# Reading a nanobody interface through its mutations

Our target is an archaeal transcription regulator, an AsnC/Lrp ligand binding domain-containing protein.

Target sequence: MWTGELVLLAYVLITVKSGSEREFLKQISKFNQVVEANLVIGENDIVIKIDVKDISHMDKFLTDKLRVLPDVFLTTTMIITEQFKTKKA

Starting nanobody, numbered sequentially along its chain: EVQLLESGGGEVQPGGSLRLSCAASGFTVSDYAMHWYRQAPGKQREWVSTIVTDGLTLYAESVKGRFTISRDNAKNTLYLQMSSLRAEDTAVYYCARADKSKPGGRVWGQGTLVTVKP

In silico complex, binder last:
Amino acid sequence: MWTGELVLLAYVLITVKSGSEREFLKQISKFNQVVEANLVIGENDIVIKIDVKDISHMDKFLTDKLRVLPDVFLTTTMIITEQFKTKKA
Amino acid sequence: EVQLLESGGGEVQPGGSLRLSCAASGFTVSDYAMHWYRQAPGKQREWVSTIVTDGLTLYAESVKGRFTISRDNAKNTLYLQMSSLRAEDTAVYYCARADKSKPGGRVWGQGTLVTVKP
């Protein structure tokens, strides 16, 4: 990352078995690729932000780490192409 | 052909220890997340522990600090070291491999019975 390598950021929207949301959050917080994790209200239960090297590493994270967790039902990935900051102060 | 064969179950006294093994064939255990589940009589199957491909381990709160998941890649075998066993740990224990074709997918072993008796 600090060596100037391009990184890929994404949000992953996650639906889990009802009642497992808190345990699932504990599990995903252990992955180094997860830089933010939030419990949300809506169609999905959890939204995470991930930081990976490229598409290949994203695919491996999704298939080998995220989707293997207990109680995961559905994941939707949204790749961030540009971050927009709101005006503050 | 993918096969998972659990062994090491048996009867044990409360506070005792037991080590379960899951011999895998047809795939390499380090290429997949591997899991232990258990099913007590009259209850739904519940998740116990997971070891992820990079070696990160995860535990259900009810077993944290008492159970240790591990694998031996040379023997292609998954383990569950159980200690401080309690009556509520009585169950059929199942080894499971992640099924990469769908989220939350599992390929199951046949199970091994653990009985904790006074």

However plausible they look, all the structures and binding effects here are computed predictions, not measurements.

## 1. Binder positions 53 and 98

We begin with serine in place of Thr53 and leucine in place of Ala98, a pair predicted to be severely damaging. In the starting design, our baseline, Thr53 in CDR2 grazes target Asp64, while Ala98 in CDR3 rests against target Val68. The candidate has no reliable placement on the target. Leucine may be too large for alanine's space, but we cannot separate the two mutations, and we keep neither.

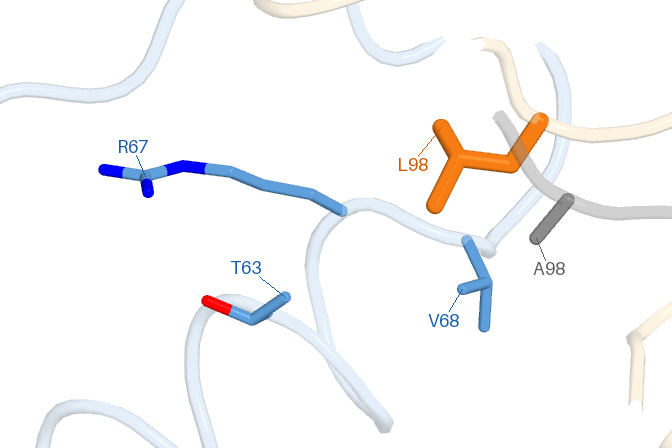
Leucine (orange) in place of Ala98 (gray), beside target Thr63, Arg67 and Val68 (blue). Here and below, any dashes link polar atoms that lie close in one sampled model; the text counts only contacts that most of the models share.

## 2. Binder positions 58 and 106

Next, take arginine in place of Leu58 and serine in place of Arg106. The predicted effect is very damaging. Leu58 in CDR2 lies against target Gln27 and Lys30, and Arg106 in CDR3 hydrogen-bonds to the backbone of target Val68. With both replaced, no convincing complex emerges. Arginine could be repelled by that lysine, and serine is probably too short to make the hydrogen bond. The baseline stands.

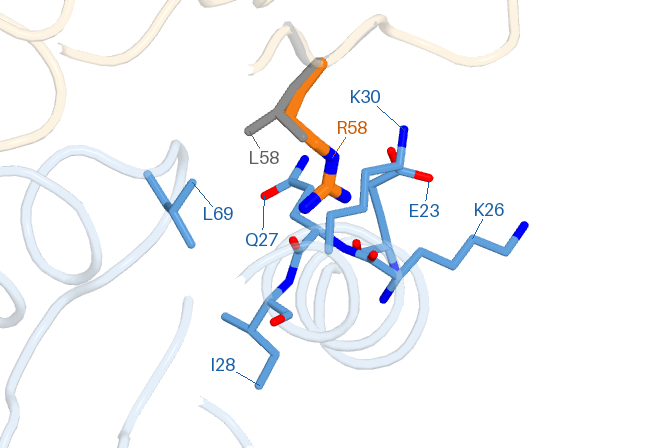
Arginine in place of Leu58, overlaid on the baseline pose near target Glu23, Lys26, Gln27 and Lys30.

## 3. Binder positions 100 and 106

With tyrosine in place of Lys100 and alanine in place of Arg106, we get a change predicted to be highly damaging. In the baseline, these CDR3 residues supply a salt bridge to target Asp64 and the hydrogen bond to target Val68. Tyrosine lacks the charge and alanine lacks a side-chain donor, which may be why the binding arrangement becomes uncertain. We leave both behind.

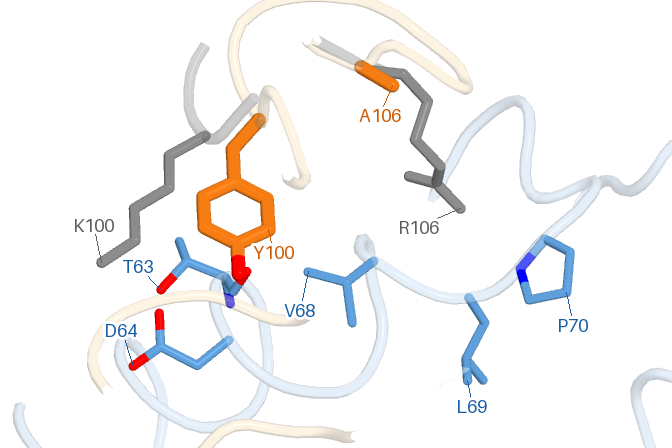
Tyrosine in place of Lys100 and alanine in place of Arg106, overlaid on the baseline pose by target Asp64, Val68 and Pro70.

## 4. Binder position 53

What about serine in place of Thr53 alone? It is predicted to be damaging, so threonine stays. The mutation removes just a methyl group from a residue that only brushes target Asp64, yet the nanobody can no longer be placed with confidence. That faint contact does not explain the result; perhaps the branched side chain helps shape CDR2.

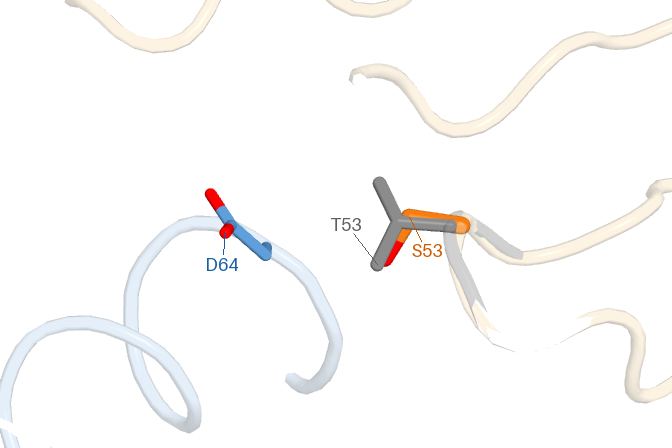
Serine in place of Thr53, next to target Asp64.

## 5. Binder position 54

One step along CDR2, tyrosine in place of Asp54 is predicted to be strongly damaging. Aspartate forms a salt bridge with Lys65, on a target helix, whereas the tyrosine candidate finds no dependable binding position. A neutral ring cannot balance lysine's positive charge, so the missing ion pair is a likely cause. We retain Asp54.

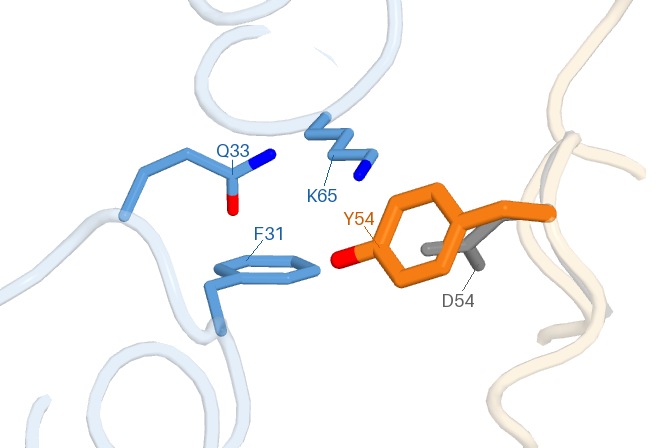
Tyrosine in place of Asp54, superimposed on the baseline pose with target Phe31, Gln33 and Lys65.

## 6. Binder positions 50 and 59

This candidate carries tyrosine in place of Thr50 and asparagine in place of Tyr59, and the combination is predicted to be damaging. Both original CDR2 residues make marginal contacts, Thr50 with target Pro70 and Tyr59 with target Glu23. The new complex is too uncertain to interpret, and those light touches offer little explanation. Neither mutation goes forward.

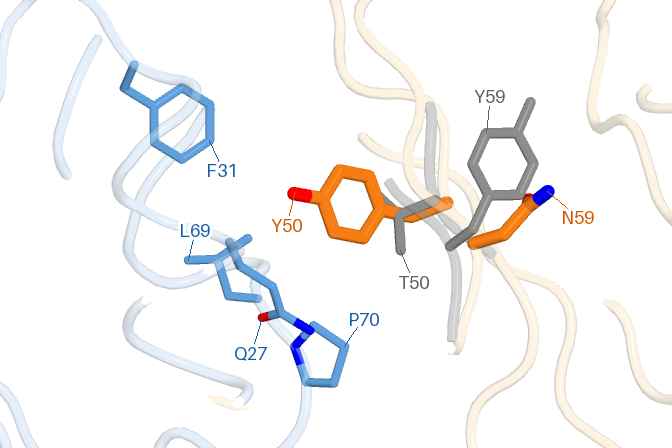
Tyrosine in place of Thr50 and asparagine in place of Tyr59, with target Gln27, Phe31, Leu69 and Pro70.

## 7. Binder positions 54 and 103

Now consider isoleucine in place of Asp54 with leucine in place of Pro103. Together they are predicted to be severely damaging. The baseline pairs Asp54 with target Lys65 and sets Pro103, in CDR3, against target Arg67; the candidate gives no trustworthy arrangement. Losing the negative charge could be enough, as candidate 5 suggests, so we learn little about the leucine. Our baseline is unchanged.

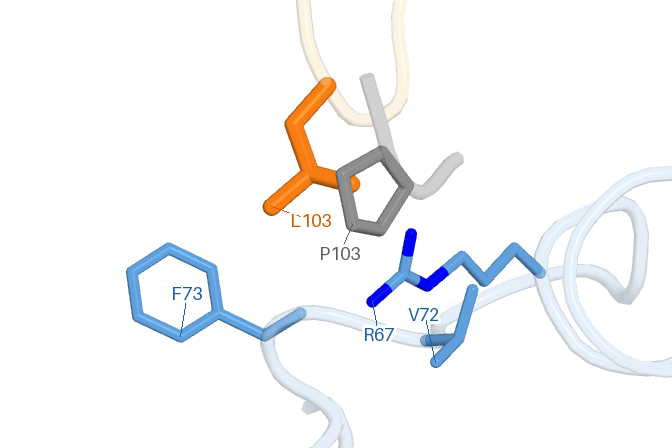
Leucine in place of Pro103, laid over the baseline pose beside target Arg67, Val72 and Phe73.

## 8. Binder positions 52 and 103

Tyrosine in place of Val52, together with glutamate in place of Pro103, is predicted to be very damaging. Val52 in CDR2 nestles against target Phe31 and Lys65, and Pro103 meets target Arg67. After the mutations, we have no reliable contacts to read. The ring might crowd its neighbours, or glutamate might suit proline's niche poorly despite the nearby arginine. We drop both.

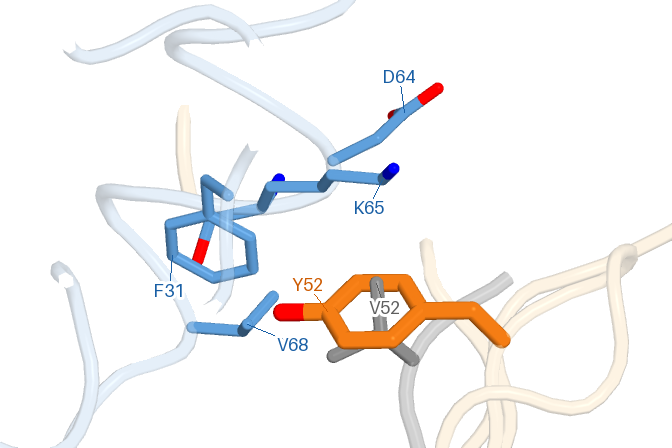
Tyrosine in place of Val52, among target Phe31, Asp64, Lys65 and Val68.

## 9. Binder positions 59 and 103

Here we have glycine in place of Tyr59 and methionine in place of Pro103, a pair predicted to be advantageous. Where Tyr59 skimmed target Glu23, Gly59 uses its backbone to hydrogen-bond with target Gln27. Met103 keeps proline's contact with target Arg67 and also reaches target Val72, Leu74 and Thr75, as a longer, flexible, nonpolar side chain can.

In the binder's framework, Glu61 gains a salt bridge to target Lys26, and Lys64 no longer sits near the like charge of target Lys30. Any of these changes could help, so neither mutation gets sole credit. This candidate becomes the baseline.

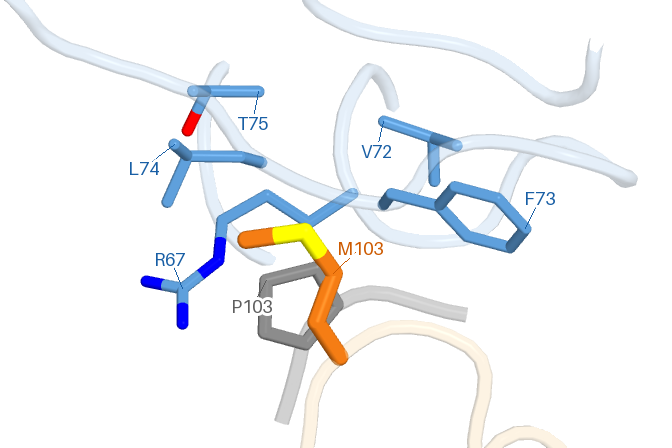
Methionine in place of Pro103, with target Arg67, Val72, Phe73, Leu74 and Thr75.

## 10. Binder position 106

For proline in place of Arg106, the predicted effect is strongly damaging. Arginine donates a hydrogen bond to the backbone of target Val68; with proline, the nanobody has no well-defined position. Proline cannot donate that bond and also restricts its own backbone, so both lost bonding and a distorted CDR3 are plausible causes. Arginine stays.

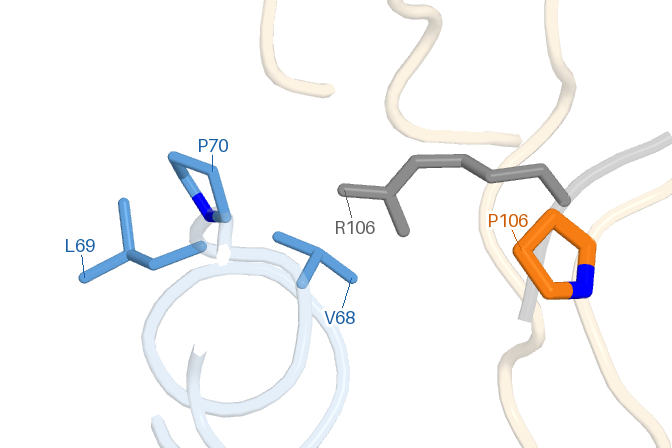
Proline in place of Arg106, near target Val68, Leu69 and Pro70.

## 11. Binder positions 100 and 103

Staying in CDR3, we put arginine in place of Lys100 and valine in place of Met103. This is predicted to be advantageous. In the current baseline, Lys100 only brushes target Asp64, whereas Arg100 forms a salt bridge with it, perhaps helped by its longer reach and broad charged group.

Val103 holds on to target Arg67 and Val72, and exchanges target Leu74 and Thr75 for Phe73. A compact hydrophobic residue seems to fit here, although the gain belongs to the pair. We carry both forward.

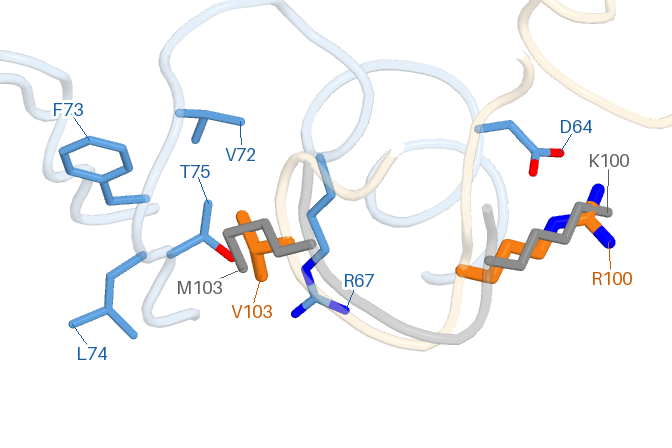
Arginine in place of Lys100 and valine in place of Met103, with target Asp64, Arg67, Val72 and Phe73.

## 12. Binder position 54

Alanine in place of Asp54 is predicted to be highly damaging. It removes the carboxylate that pairs with target Lys65, and no credible complex remains. Tyrosine and isoleucine left open the possibility of crowding, but alanine is small. The simplest inference covering all three is that the charged group matters, and we keep it.

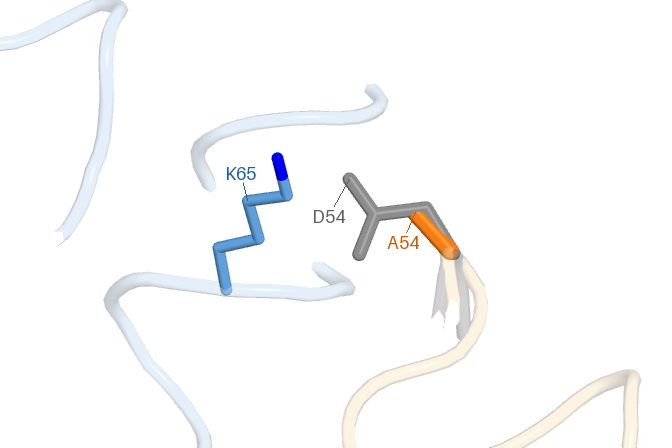
Alanine in place of Asp54, overlaid on the baseline pose opposite target Lys65.

## 13. Binder positions 103 and 106

Suppose we have proline in place of Val103 and leucine in place of Arg106. That pairing is predicted to be severely damaging. Val103 lies against target Arg67, Val72 and Phe73, and Arg106 bonds to the backbone of target Val68, but the candidate's contacts cannot be assigned with confidence. Leucine's side chain cannot hydrogen-bond, which may account for part of the loss. The baseline holds.

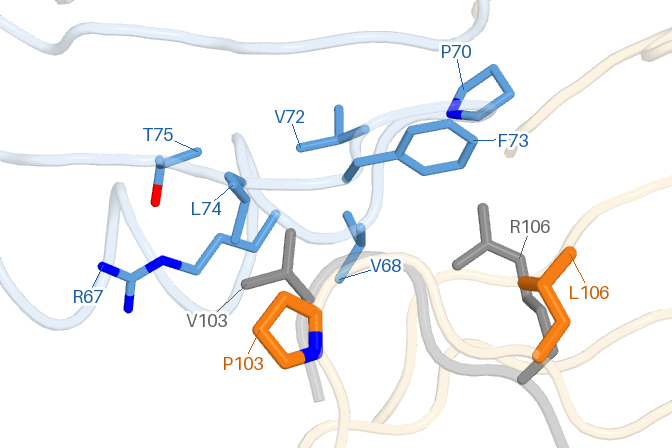
Proline in place of Val103 and leucine in place of Arg106, with target Arg67, Val68, Pro70, Val72 and Phe73.

## 14. Binder position 103

On its own, proline in place of Val103 is predicted to be damaging. Proline touches the same target residues, Arg67, Val72 and Phe73, so the contacts do not tell us why; its rigid backbone may suit the loop less well. Notice that the loss is smaller than in candidate 13, suggesting that replacing Arg106 added to the harm there. We stay with valine.

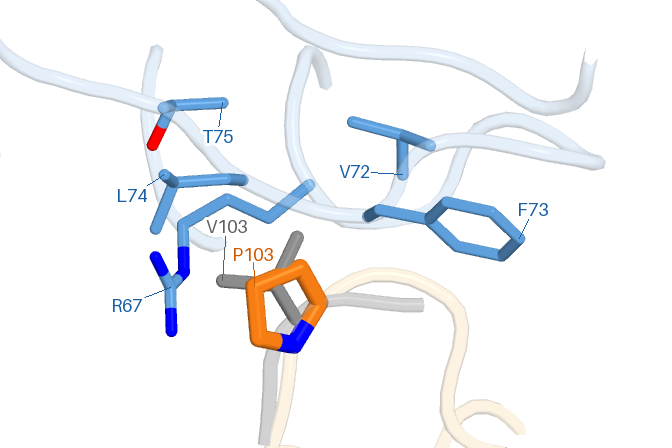
Proline in place of Val103, beside target Arg67, Val72 and Phe73.

## 15. Binder position 104

Next door in CDR3 comes glutamate in place of Gly104, with a predicted effect that is very damaging. Glycine makes a backbone-to-backbone hydrogen bond with target Arg67, while the glutamate candidate cannot be reliably positioned. Such a close approach of two main chains may leave no room for a side chain, or may need glycine's unusual flexibility. Gly104 remains.

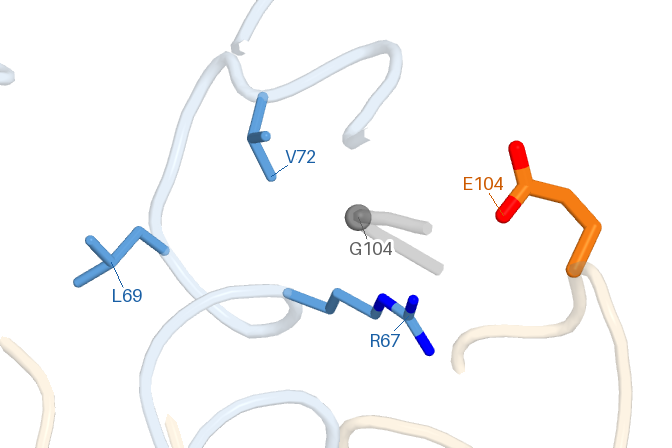
Glutamate in place of Gly104, superimposed on the baseline pose with target Arg67, Leu69 and Val72.

## 16. Binder positions 52 and 59

Back in CDR2, tyrosine in place of Val52 and arginine in place of Gly59 are jointly predicted to be strongly damaging. In this baseline, Val52 only grazes target Asp64, Lys65 and Val68, and the Gly59 backbone bonds to target Gln27. The candidate yields no convincing complex. Both candidates containing Tyr52 fare badly, which hints at excess bulk, but each has a second mutation. We adopt neither change.

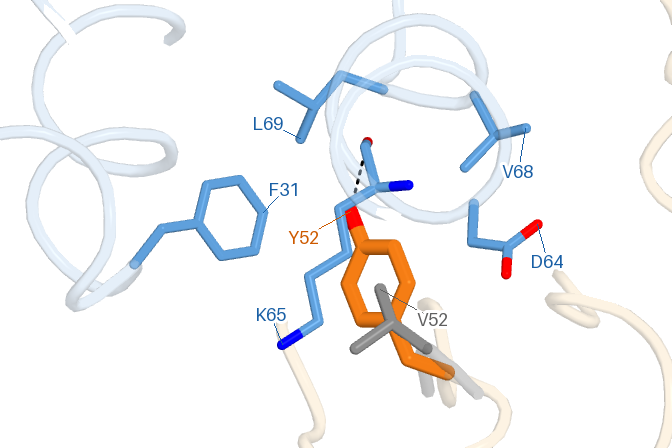
Tyrosine in place of Val52, with target Phe31, Asp64, Lys65, Val68 and Leu69.

## 17. Binder position 52

What about leucine in place of Val52? It is predicted to be advantageous. Valine's glancing contacts give way to packing against target Phe31 and Lys65. Leucine is one carbon longer, which probably lets it reach the aromatic ring and the hydrocarbon stem of the lysine.

Some contacts disappear elsewhere: binder His35 with target Val68, binder Thr53 with target Asp64, and binder Leu58 with target Gln27. So a single mutation can help overall while loosening other parts of the modelled interface. Leu52 joins the baseline.

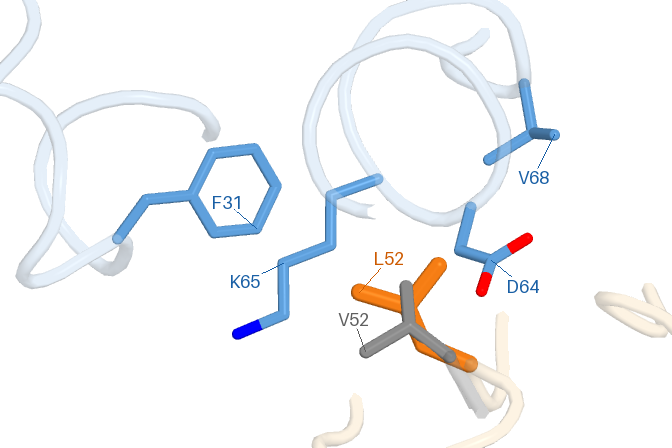
Leucine in place of Val52, among target Phe31, Asp64, Lys65 and Val68.

## 18. Binder positions 52 and 57

With isoleucine in place of Leu52 and asparagine in place of Thr57, the change is predicted to be damaging. Ile52 still meets target Lys65 but loses target Phe31. Also in CDR2, Thr57's light touch on target Lys30 gives way to no lasting contact, while binder His35 regains target Val68. Isoleucine, like valine, branches close to the backbone and may reach the ring less easily, though Asn57 could contribute too. We keep the baseline.

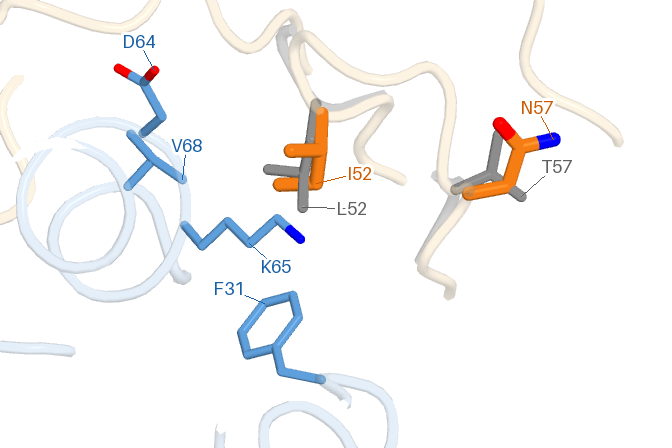
Isoleucine in place of Leu52 and asparagine in place of Thr57, with target Phe31, Asp64, Lys65 and Val68.

## 19. Binder positions 103 and 106

Proline in place of Val103, combined with alanine in place of Arg106, is predicted to be damaging. Pro103 contacts target Arg67 and Val72 but misses Phe73. Ala106 has no steady partner, so arginine's bond to target Val68 goes, and binder Gly104 also loses its bond to target Arg67.

New contacts do appear. Binder His35 hydrogen-bonds to the backbone of target Val68, the backbone of binder Arg45 bonds to target Lys17, and binder Trp47 meets target Glu23. Apparently they do not make up for the looser CDR3, and neither mutation is kept.

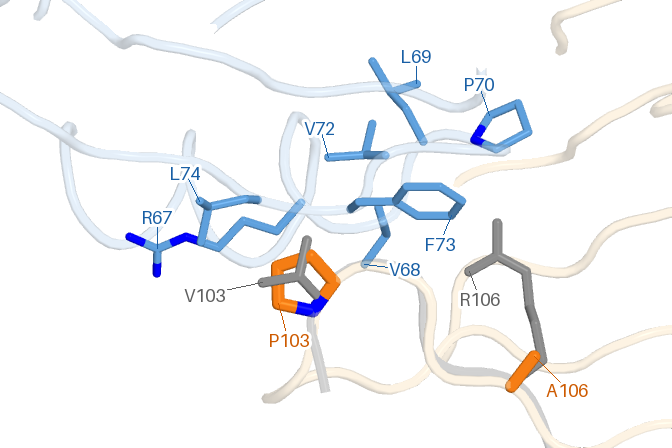
Proline in place of Val103 and alanine in place of Arg106, with target Arg67, Val68, Val72 and Phe73.

## What this target wants from a binder

Candidate 17 ranks highest overall: EVQLLESGGGEVQPGGSLRLSCAASGFTVSDYAMHWYRQAPGKQREWVSTILTDGLTLGAESVKGRFTISRDNAKNTLYLQMSSLRAEDTAVYYCARADRSKVGGRVWGQGTLVTVKP

It carries leucine in place of Val52, glycine in place of Tyr59, arginine in place of Lys100 and valine in place of Pro103. Against the start, this set is predicted to be strongly advantageous, and its interface is modelled with confidence.

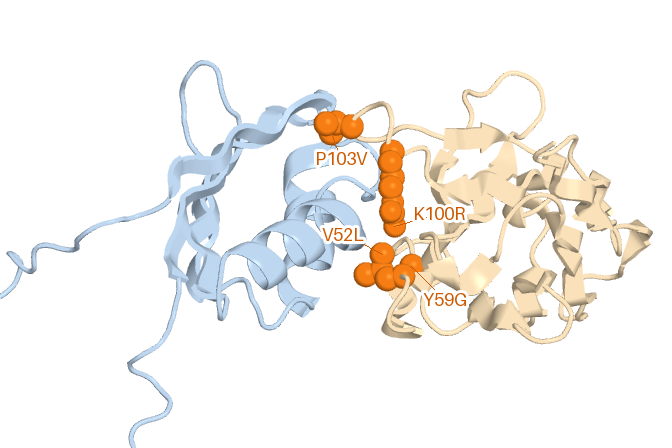
The whole final complex, with the target pale blue, the binder pale orange and side chains that differ from the start as orange spheres.

In CDR2, the predictions favor a negative charge at Asp54, facing target Lys65, with hydrophobic residues around it: Leu52 against target Phe31 and Lys65, Leu56 against target Phe31, and Leu58 against target Lys30. The framework adds Trp47 against target Gln27 and Pro70, and Glu61 paired with target Lys26.

Around the target's loop, they favor keeping the binder's small Ala33 and Ala98 against target Val68, with a compact, nonpolar Val103 against target Arg67, Val72 and Phe73. Binder Gly104 and Arg106 supply hydrogen bonds to that loop's backbone. The case for Gly59 and Arg100 is less direct, since each arrives with another mutation and neither is among the final design's main contacts.

As for what to avoid in the binder, the predictions argue against removing the charge at 54, putting glutamate at 104, giving up arginine at 106, trimming Thr53 to serine, or choosing proline over valine at 103. More tentatively, they disfavor extra bulk at 98 and an aromatic ring at 52, where leucine appears to offer reach without crowding.